User: The target is putative GTP cyclohydrolase 1 type 2 from Chloroflexota: MQNFTDVKLEIFVPQDHALTIRDELAKIGVGVIGNYDHCVALTQVTGYFRPTEGANPFEGKVGEISVVIEYKLEVNCKRELVNEALKTIRKFHPYEEPLINIFPLVNHLFEK

The starting antibody Fv, numbered sequentially along each chain, is: VH: QVQLQESGPGLVKPSETLSLTCTVSGFLSEWQFFHWVRQAPGKGLEWLGVIDLDGDTDYNTPFTSRLTISVDTSKNQFSLKLSSVTAADTAVYYCARDTKLALAHWGQGTLVTVSS VL: EIVLTQSPDFQSVTPKEKVTITCRASQSVDLYLHWYQQKPDQSPKLLIKHAKKLESGIPSRFSGSGSGTDFTLTINSLEAEDAATYYCQQARSIPHTFGQGTKLEIK

Here is the predicted structure of the unmutated complex.
């Protein structure tokens, strides 16, 4: 999929940081749908991970499976804003290695 | 392990420019920011500004006309210049590195006295 | 500018007691509030990050709570070595700001 103008960002983040990230993304124009801004969806999830040697985890202990309640934040983003969005997310995200997925969108192929 | 060390003259005359360098040992990451903080004798902490490895800065409002923070990544150095100093600028100056916006690593501080 | 007001300014305390220091922000800082300890002639040391998370290497007697505008640093069983000045700091908005400090002394 090479021809796209928009992506969906999917950010896994603790509940207490999710709305801050939404607001900072809105300042750079991420999350606009028509005449609406700050457009995000939040889904509560149960996250599982195990920090390994060398980690400085915000949550959990090295060598143990951690179980945390966090949020999946989904937001639409113009392709040209993706790098700035990633910088913004990493700045305000509490994790050393936040999980951020980027999915190309093909909505424009089906618009009239 | 990250270590920071401030260096520069300890005495500066009024109206001149205070110039300090922070030398950083250890690995630098794009998601880390470097701050300058000062503390007047017997007083609290005052945030001056921040810089990233791309050279992007933000300054505390009263200092926007006098303060310049810069980076030399080839030397792992961050610099502070404060122009037109007065006795009110006498303080211990710290450089610090954040981790996720918390100032986890601080230099030892250097006292700068502004005196004629 | 976000003003942080700490309370109390000064407290004389007995070892083994529980100590509570508060920090109130003039507007919400979400969870971007950090606590530092500073002993005489030393650099500040990070104790608590993001309101509640204990920094690596800091004794478990220290804890933090709060969000938004009202925050608390707690020392559950004071040790003599905890005599210091404590600062809160917000990093939500530029300029970053510090509280005025709370000095703890041992009786």
């Amino acid at each position: 999929m090479q021809n796209f103008t928009d992506v969906k960002l999917e950010i896994f983040v603790p509940q207490d940081h999710a709305l801050t990230i939404r607001d900072e993304l809105a300042k750079i124009g991420v999350g606009v749908i028509g005449n609406y801004d700050h457009c995000v969806a939040l889904t509560q999830v149960t996250g599982y991970f195990r920090p390994t040697e060398g980690a400085n985890p915000f949550e959990g202990k090295v060598g143990e499976i951690s179980v945390v309640i966090e949020y999946k934040l989904e937001v639409n983003c113009k392709r040209e804003l993706v790098n700035e969005a990633l910088k913004t997310i990493r700045k305000f995200h509490p994790y050393e290695e936040p999980l951020i997925n980027i999915f190309p969108l093909v909505n424009h192929l089906f618009e009239k | 392990q990250v270590q920071l060390q401030e260096s520069g003259p300890g005495l500066v005359k009024p109206s001149e420019t205070l110039s300090l360098t922070c030398t950083v040992s250890g690995f630098l990451s794009e998601w880390q920011f470097f701050h300058w903080v000062r503390q007047a004798p017997g007083k609290g902490l005052e945030w001056l500004g921040v810089i990233d490895l791309d050279g992007d800065t933000d300054y505390n409002t009263p200092f926007t006309s006098r303060l310049t923070i810069s980076v030399d990544t080839s030397k792992n150095q961050f610099s502070l210049k404060l122009s037109s100093v007065t006795a009110a600028d006498t303080a211990v100056y710290y450089c610090a590195r954040d981790t996720k916006l918390a100032l986890a690593h601080w230099g030892q501080g250097t006292l700068v006295t502004v005196s004629s | 500018e976000i003003v942080l007001t700490q309370s109390p300014d000064f407290q004389s305390v007995t070892p083994k007691e529980k100590v509570t220091i508060t920090c109130r922000a003039s507007q919400s800082v979400d969870l971007y509030l950090h606590w530092y300890q500073q002993k005489p002639d030393q650099s500040p040391k990070l104790l608590i990050k993001h309101a509640k998370k204990l920094e690596s290497g800091i004794p478990s007697r220290f804890s933090g709570s709060g969000s938004g505008t009202d925050f608390t640093l707690t020392i559950n069983s004071l040790e003599a070595e905890d005599a210091a000045t404590y600062y809160c700091q917000q990093a939500r908005s530029i300029p970053h700001t510090f509280g005025q400090g709370t000095k703890l002394e041992i009786k």

Model: Every structure and binding effect here comes from computation, not experiment.

User: Take glutamine in place of VH Trp31, serine in place of VL Asp30 and lysine in place of VL His50. The originals touch target Arg90, Thr20 and His17/Phe58, respectively. True or false: this mutant binds less tightly.

Model: True, predicted binding is far weaker. Glutamine keeps the Arg90 contact and serine hydrogen-bonds to target Asp16's backbone, but lysine loses histidine's hydrogen bond and ring packing, a plausible cost.

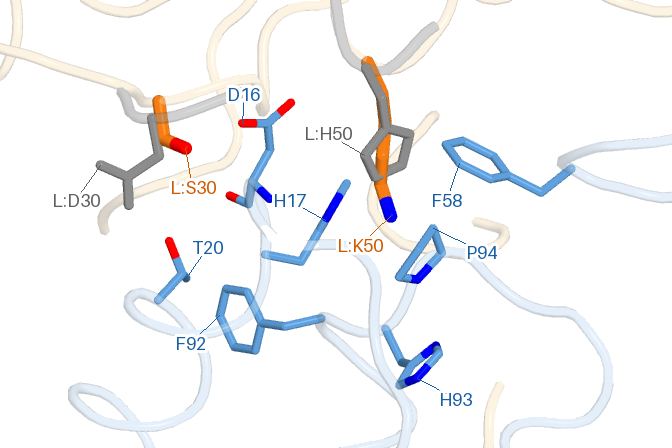
VL Lys50 and Ser30 appear in orange, their predecessors in gray, and target residues including Asp16 and His17 in blue. The close-ups each come from a single predicted structure, whose polar contacts are dashed; only those that persist from model to model count as bonds in the text.

User: Should threonine in place of VH Trp31, glutamate in place of VH Leu101 and histidine in place of VL Arg92 worsen binding? The leucine touches target Lys91 and Phe92; the arginine salt-bridges target Glu24.

Model: Yes, it should be far worse. No reliable pose emerges, so lost packing and charge pairing are only suspects.

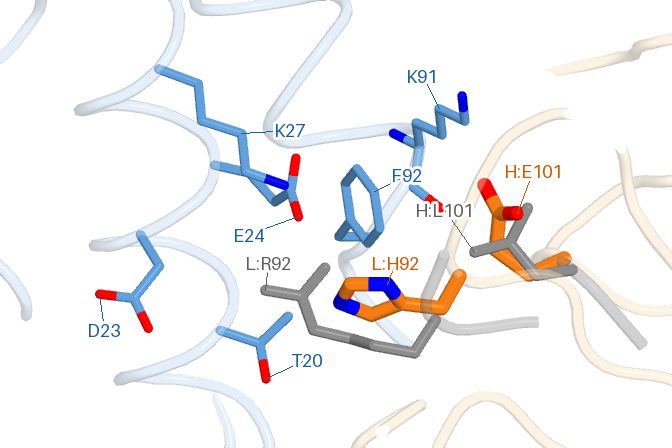
VL His92 and VH Glu101 appear with target Glu24 and Lys91.

User: True or false: arginine in place of VH Leu101, asparagine in place of VL Leu31 and threonine in place of VL Tyr32 weaken binding. VL Leu31 touches target Asp16 and His17; the tyrosine, target His17, Thr20 and Phe92.

Model: True, the model makes it far weaker, with uncertain placement. Threonine probably cannot fill the ring's space.

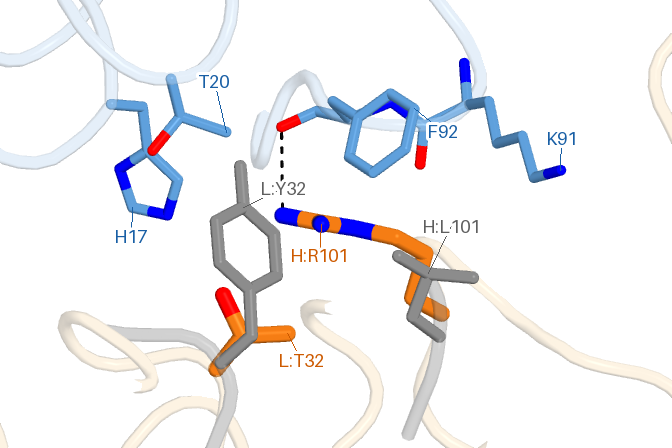
VH Arg101 and VL Thr32 appear with target His17 and Phe92.

User: In VL, how do serine in place of Asp30, isoleucine in place of Leu31 and asparagine in place of Tyr32 alter recognition? The aspartate hydrogen-bonds to target Thr20, the tyrosine to target Phe92's backbone.

Model: Predicted recognition worsens sharply. Losing tyrosine may matter again, but no dependable structure shows it.

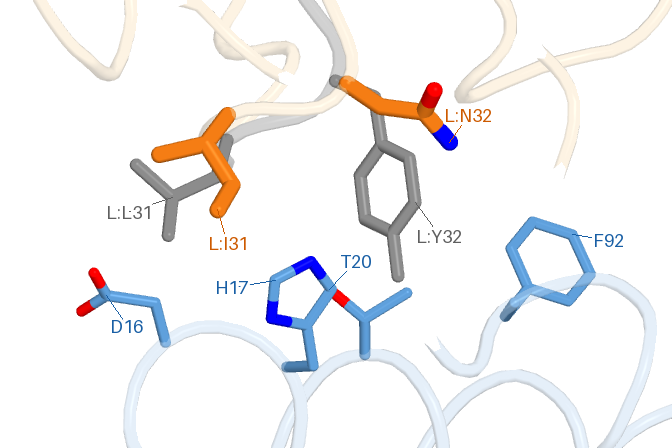
VL Asn32 and Ile31 appear with target Asp16 and Phe92.

User: Explain how asparagine in place of VH Phe33, glutamate in place of VH Asp54 and glutamate in place of VL Arg92 change binding. The originals meet target Lys91, Lys87 and Glu24, respectively.

Model: They severely erode computed binding. The pose is unresolved, though the reversed VL charge might repel Glu24.

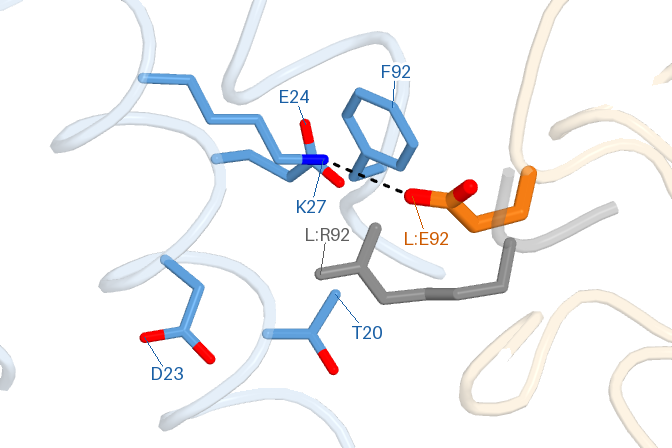
VL Glu92 appears with target Glu24 and Lys27.

User: In VL, take asparagine in place of Asp30, lysine in place of Tyr32 and histidine in place of Arg92. All three originals touch target Thr20. True or false: binding loosens.

Model: True, a large loss is predicted. Without a trustworthy pose, disruption of that shared patch remains a guess.

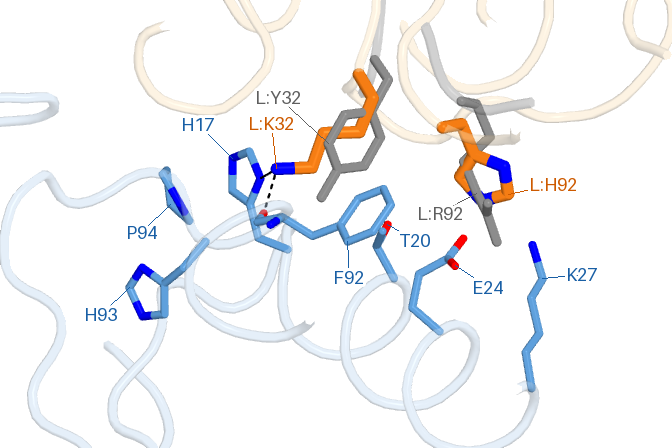
VL Lys32 and His92 appear with target Thr20 and Glu24.

User: Should aspartate in place of VH Trp31, arginine in place of VH Lys100 and phenylalanine in place of VL Lys53 worsen binding? The VH lysine hydrogen-bonds to the target backbone at Arg90 and Tyr95, the VL lysine at Phe58.

Model: Yes, worse binding is expected. Arginine and phenylalanine pack without those bonds, and aspartate makes no lasting contact; any of these losses could contribute.

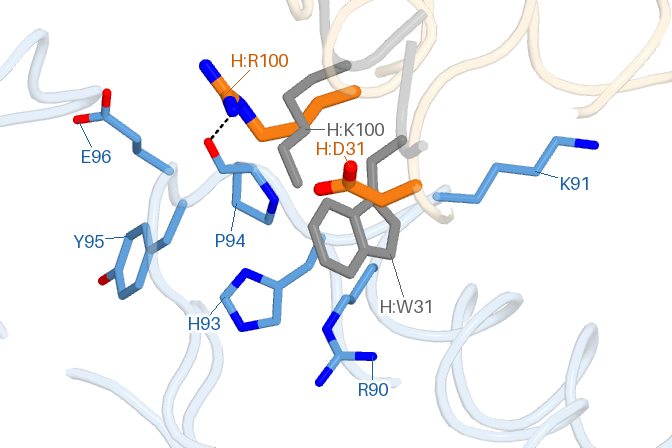
VH Arg100 and Asp31 appear with target Arg90 and Tyr95.

User: Consider proline in place of VH Thr99, asparagine in place of VH Lys100 and serine in place of VL Leu31. Of the originals, only threonine lacks a steady target contact. True or false: binding weakens.

Model: False, predicted binding strengthens, making this mutant the parent. The pose shifts: proline meets target Asn56 and Glu96, asparagine bonds to Asn56's backbone, and serine only grazes the target. VH Trp31 also reaches target Pro98 and Ile100, so broader packing may explain the gain.

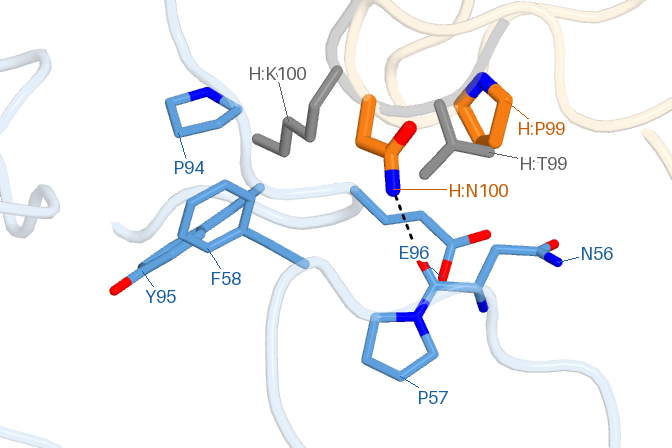
VH Asn100 and Pro99 appear with target Asn56 and Glu96, the old binder overlaid on the new pose.

User: How do leucine in place of VH Phe33, leucine in place of VH Arg97 and asparagine in place of VL Ala91 alter recognition? The phenylalanine touches target Arg90 and Lys91, the arginine salt-bridges target Glu96, and the alanine has no steady partner.

Model: Modelled recognition improves, and all three substitutions carry forward. Of those contacts, only the one with Arg90 survives. New hydrogen bonds may compensate, from VH Ser29 and Asn100 to the target backbone at Glu96 and Pro94, respectively.

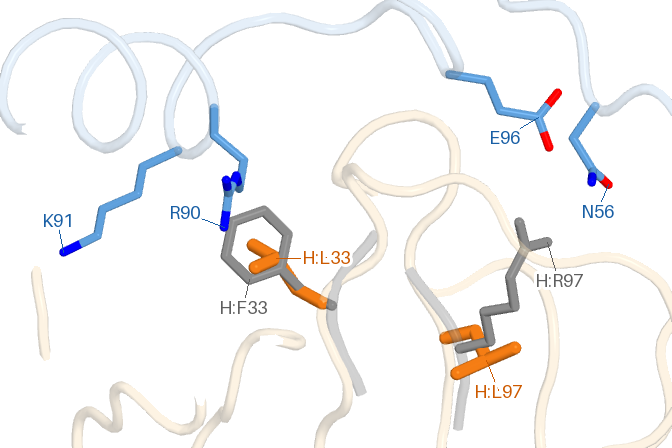
VH Leu33 and Leu97 appear with target Arg90 and Glu96.

User: Explain how serine in place of VH Asn100, aspartate in place of VL Tyr32 and glutamine in place of VL His50 change binding. The originals' partners include target His17, Phe58, Phe92 and Pro94.

Model: They greatly erode predicted binding and leave the pose uncertain, perhaps because two packing rings disappear.

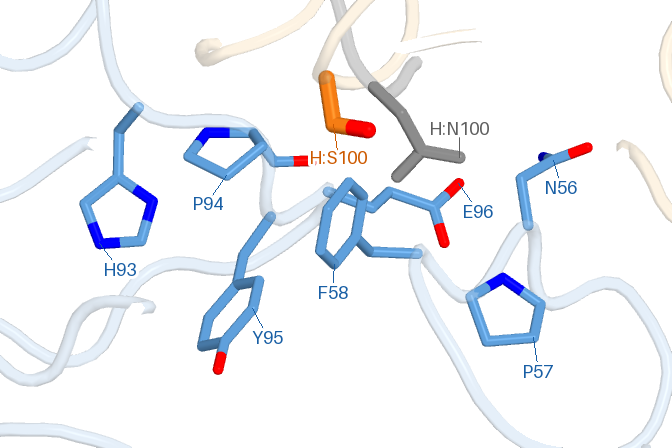
VH Ser100, overlaid on the parent's pose, appears with target Asn56 and Pro94.

User: Take isoleucine in place of VH Leu28, phenylalanine in place of VH Leu33 and glycine in place of VL Asp30. Leu28 lacks steady contacts; the others touch target Arg90 and Thr20, respectively. True or false: this binds less tightly.

Model: False, it is predicted to bind more tightly and becomes the parent. The restored ring regains target Lys91, which may help, while isoleucine and glycine make no stable contact. No substitution is isolated, though.

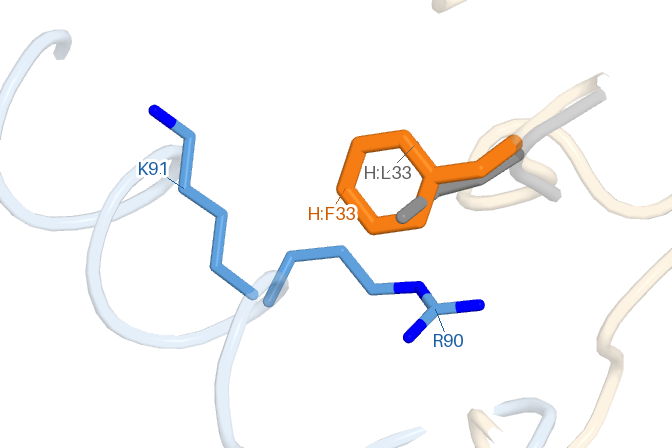
VH Phe33 appears with target Arg90 and Lys91.

User: In VL, should glutamate in place of Tyr32, tyrosine in place of His50 and isoleucine in place of Arg92 worsen binding? The originals make polar contacts with target Phe92, His17 and Glu24, respectively.

Model: Yes, it should be far worse. Losing those bonds could explain it, but the complex cannot be placed reliably.

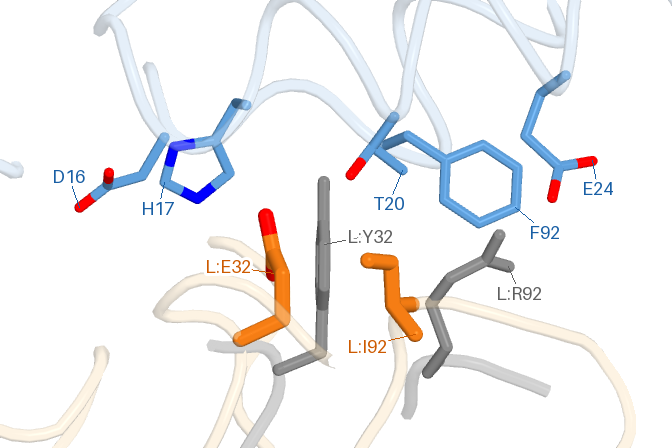
VL Glu32 and Ile92 appear with target Glu24 and Phe92.

User: Consider aspartate in place of VH Phe27, valine in place of VH Phe33 and threonine in place of VL Ser31. Phe33 rests against target Arg90 and Lys91; the others merely brush the target. True or false: binding weakens.

Model: True, computed binding weakens. Threonine meets target Asp16, but both VH positions disengage and VH Ser29 loses its hydrogen bonds, suggesting a loosened loop.

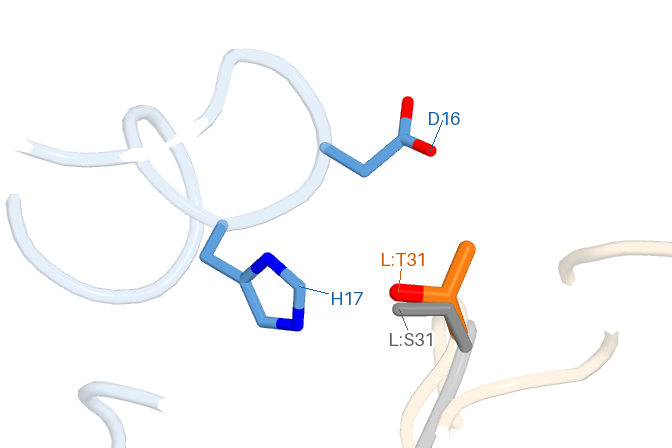
VL Thr31 appears with target Asp16 and His17.

User: In VH, how do tryptophan in place of Asp54, histidine in place of Pro99 and arginine in place of Asn100 alter recognition? The aspartate salt-bridges target Lys87; the others touch target Asn56.

Model: Predicted recognition worsens greatly. Histidine bonds to Asn56, and arginine packs widely and pairs with target Glu96. Losing the Lys87 bridge and VH Ser29's bonds may outweigh that.

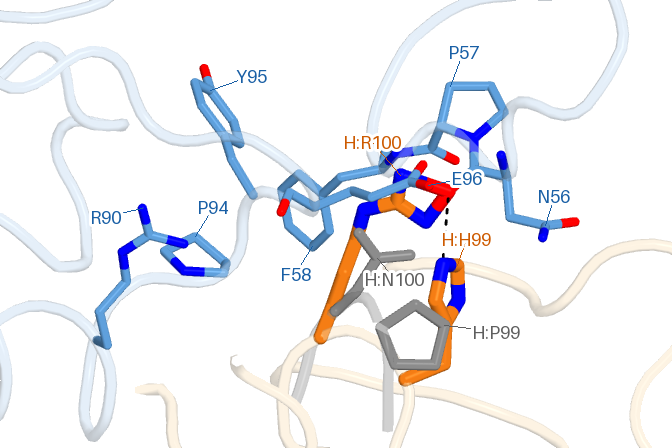
VH Arg100 and His99 appear with target Asn56 and Glu96.

User: Explain how tyrosine in place of both VH Trp31 and Phe33, with leucine in place of VL Ser31, changes binding. Both original rings touch target Arg90, and tryptophan also covers target Glu97, Pro98 and Ile100.

Model: It erodes modelled binding. Leucine reaches target Asp16, but the tyrosines only skim the surface, suggesting that aromatic character alone is insufficient.

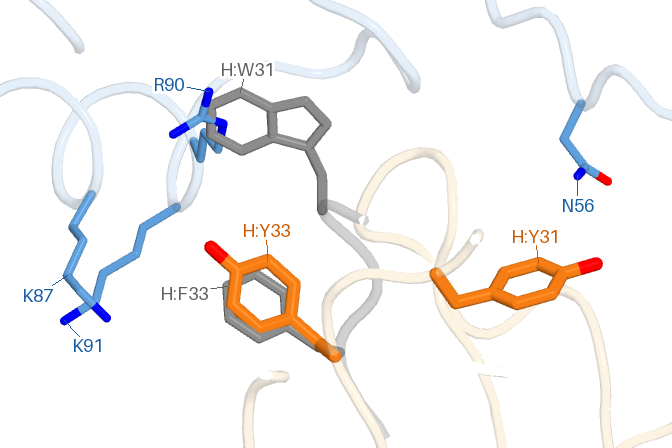
VH Tyr31 and Tyr33 appear with target Asn56 and Arg90, the parent overlaid on the new pose.

User: Take valine in place of VH Trp31, threonine in place of VH Pro99 and aspartate in place of VL Lys49. This framework lysine touches target Pro57 and Phe58. True or false: binding loosens.

Model: True, expected binding is far weaker, with no credible pose. Valine is probably too small to span tryptophan's patch.

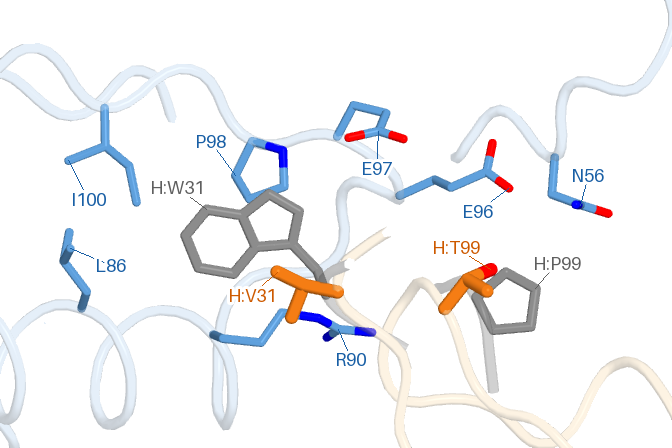
VH Val31 and Thr99, overlaid on the parent's pose, appear with target Glu96 and Pro98.

User: Should glycine in place of VH Ser29, tyrosine in place of VH Trp31 and phenylalanine in place of VL Arg92 worsen binding? The serine hydrogen-bonds to target Glu96 and Glu97.

Model: Yes, far worse binding is predicted. Both VH positions disengage, while phenylalanine touches target Thr20 but cannot salt-bridge target Glu24. These losses probably add up.

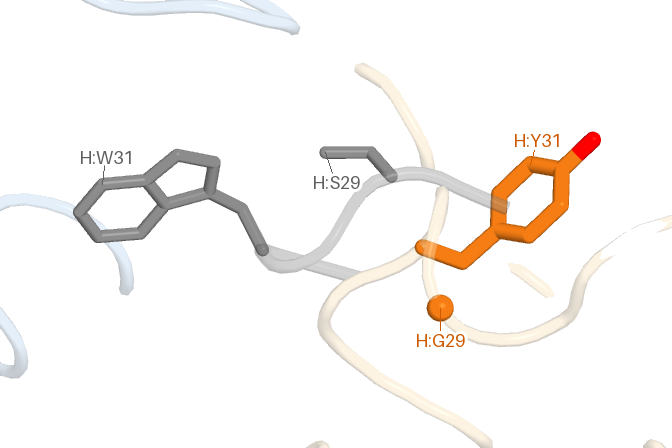
VH Tyr31 and Gly29 appear with the parent overlaid and no target residue close enough to draw.

User: In VH, consider serine in place of Phe27, threonine in place of Ser29 and leucine in place of Phe33. The first two originals reach target Glu97; the third, target Arg90 and Lys91. True or false: binding weakens.

Model: True, predicted binding weakens. None of the replacements holds a contact, and VH Trp31 loses most of its packing, possibly because the loop moves.

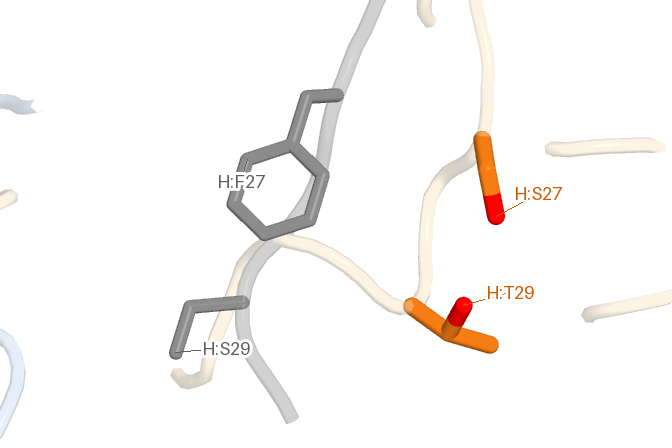
VH Thr29 and Ser27 appear with the parent overlaid and no target residue within drawing range.

User: Which design is best overall?

Model: The current parent, predicted to bind far better than the start. It carries VH Ile28, Leu97, Pro99 and Asn100 with VL Gly30, Ser31 and Asn91: VH: QVQLQESGPGLVKPSETLSLTCTVSGFISEWQFFHWVRQAPGKGLEWLGVIDLDGDTDYNTPFTSRLTISVDTSKNQFSLKLSSVTAADTAVYYCALDPNLALAHWGQGTLVTVSS VL: EIVLTQSPDFQSVTPKEKVTITCRASQSVGSYLHWYQQKPDQSPKLLIKHAKKLESGIPSRFSGSGSGTDFTLTINSLEAEDAATYYCQQNRSIPHTFGQGTKLEIK

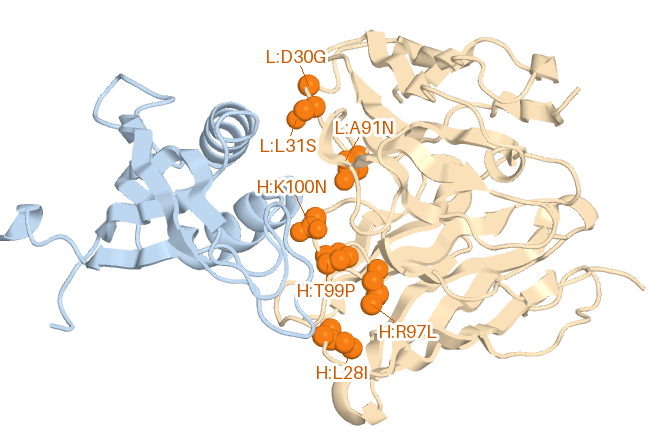
The whole complex shows the target in pale blue, the binder in pale orange and changed side chains as orange spheres.

User: What does this target want from a binder?

Model: In VH, the predictions favor tryptophan at 31 and phenylalanine at 33 around target Arg90, with leucine at 101 against target Lys91 through Pro94. Compact VH Ser29 and Asn100 hydrogen-bond to target loops, where VH Pro99 also packs. VH aspartates 52, 54, 56 and 58 complement the positive charges of target Lys87 and Lys91.

In VL, they favor hydrogen-bonding rings, Tyr32 and His50, around target His17, lysines at 49 and 53 beside target Phe58, and arginine at 92 opposite target Glu24.

They disfavor replacing VH Trp31, VL Tyr32 or VL Arg92, or putting a charge at VH 101. Because the substitutions come in groups, each position's importance remains an inference.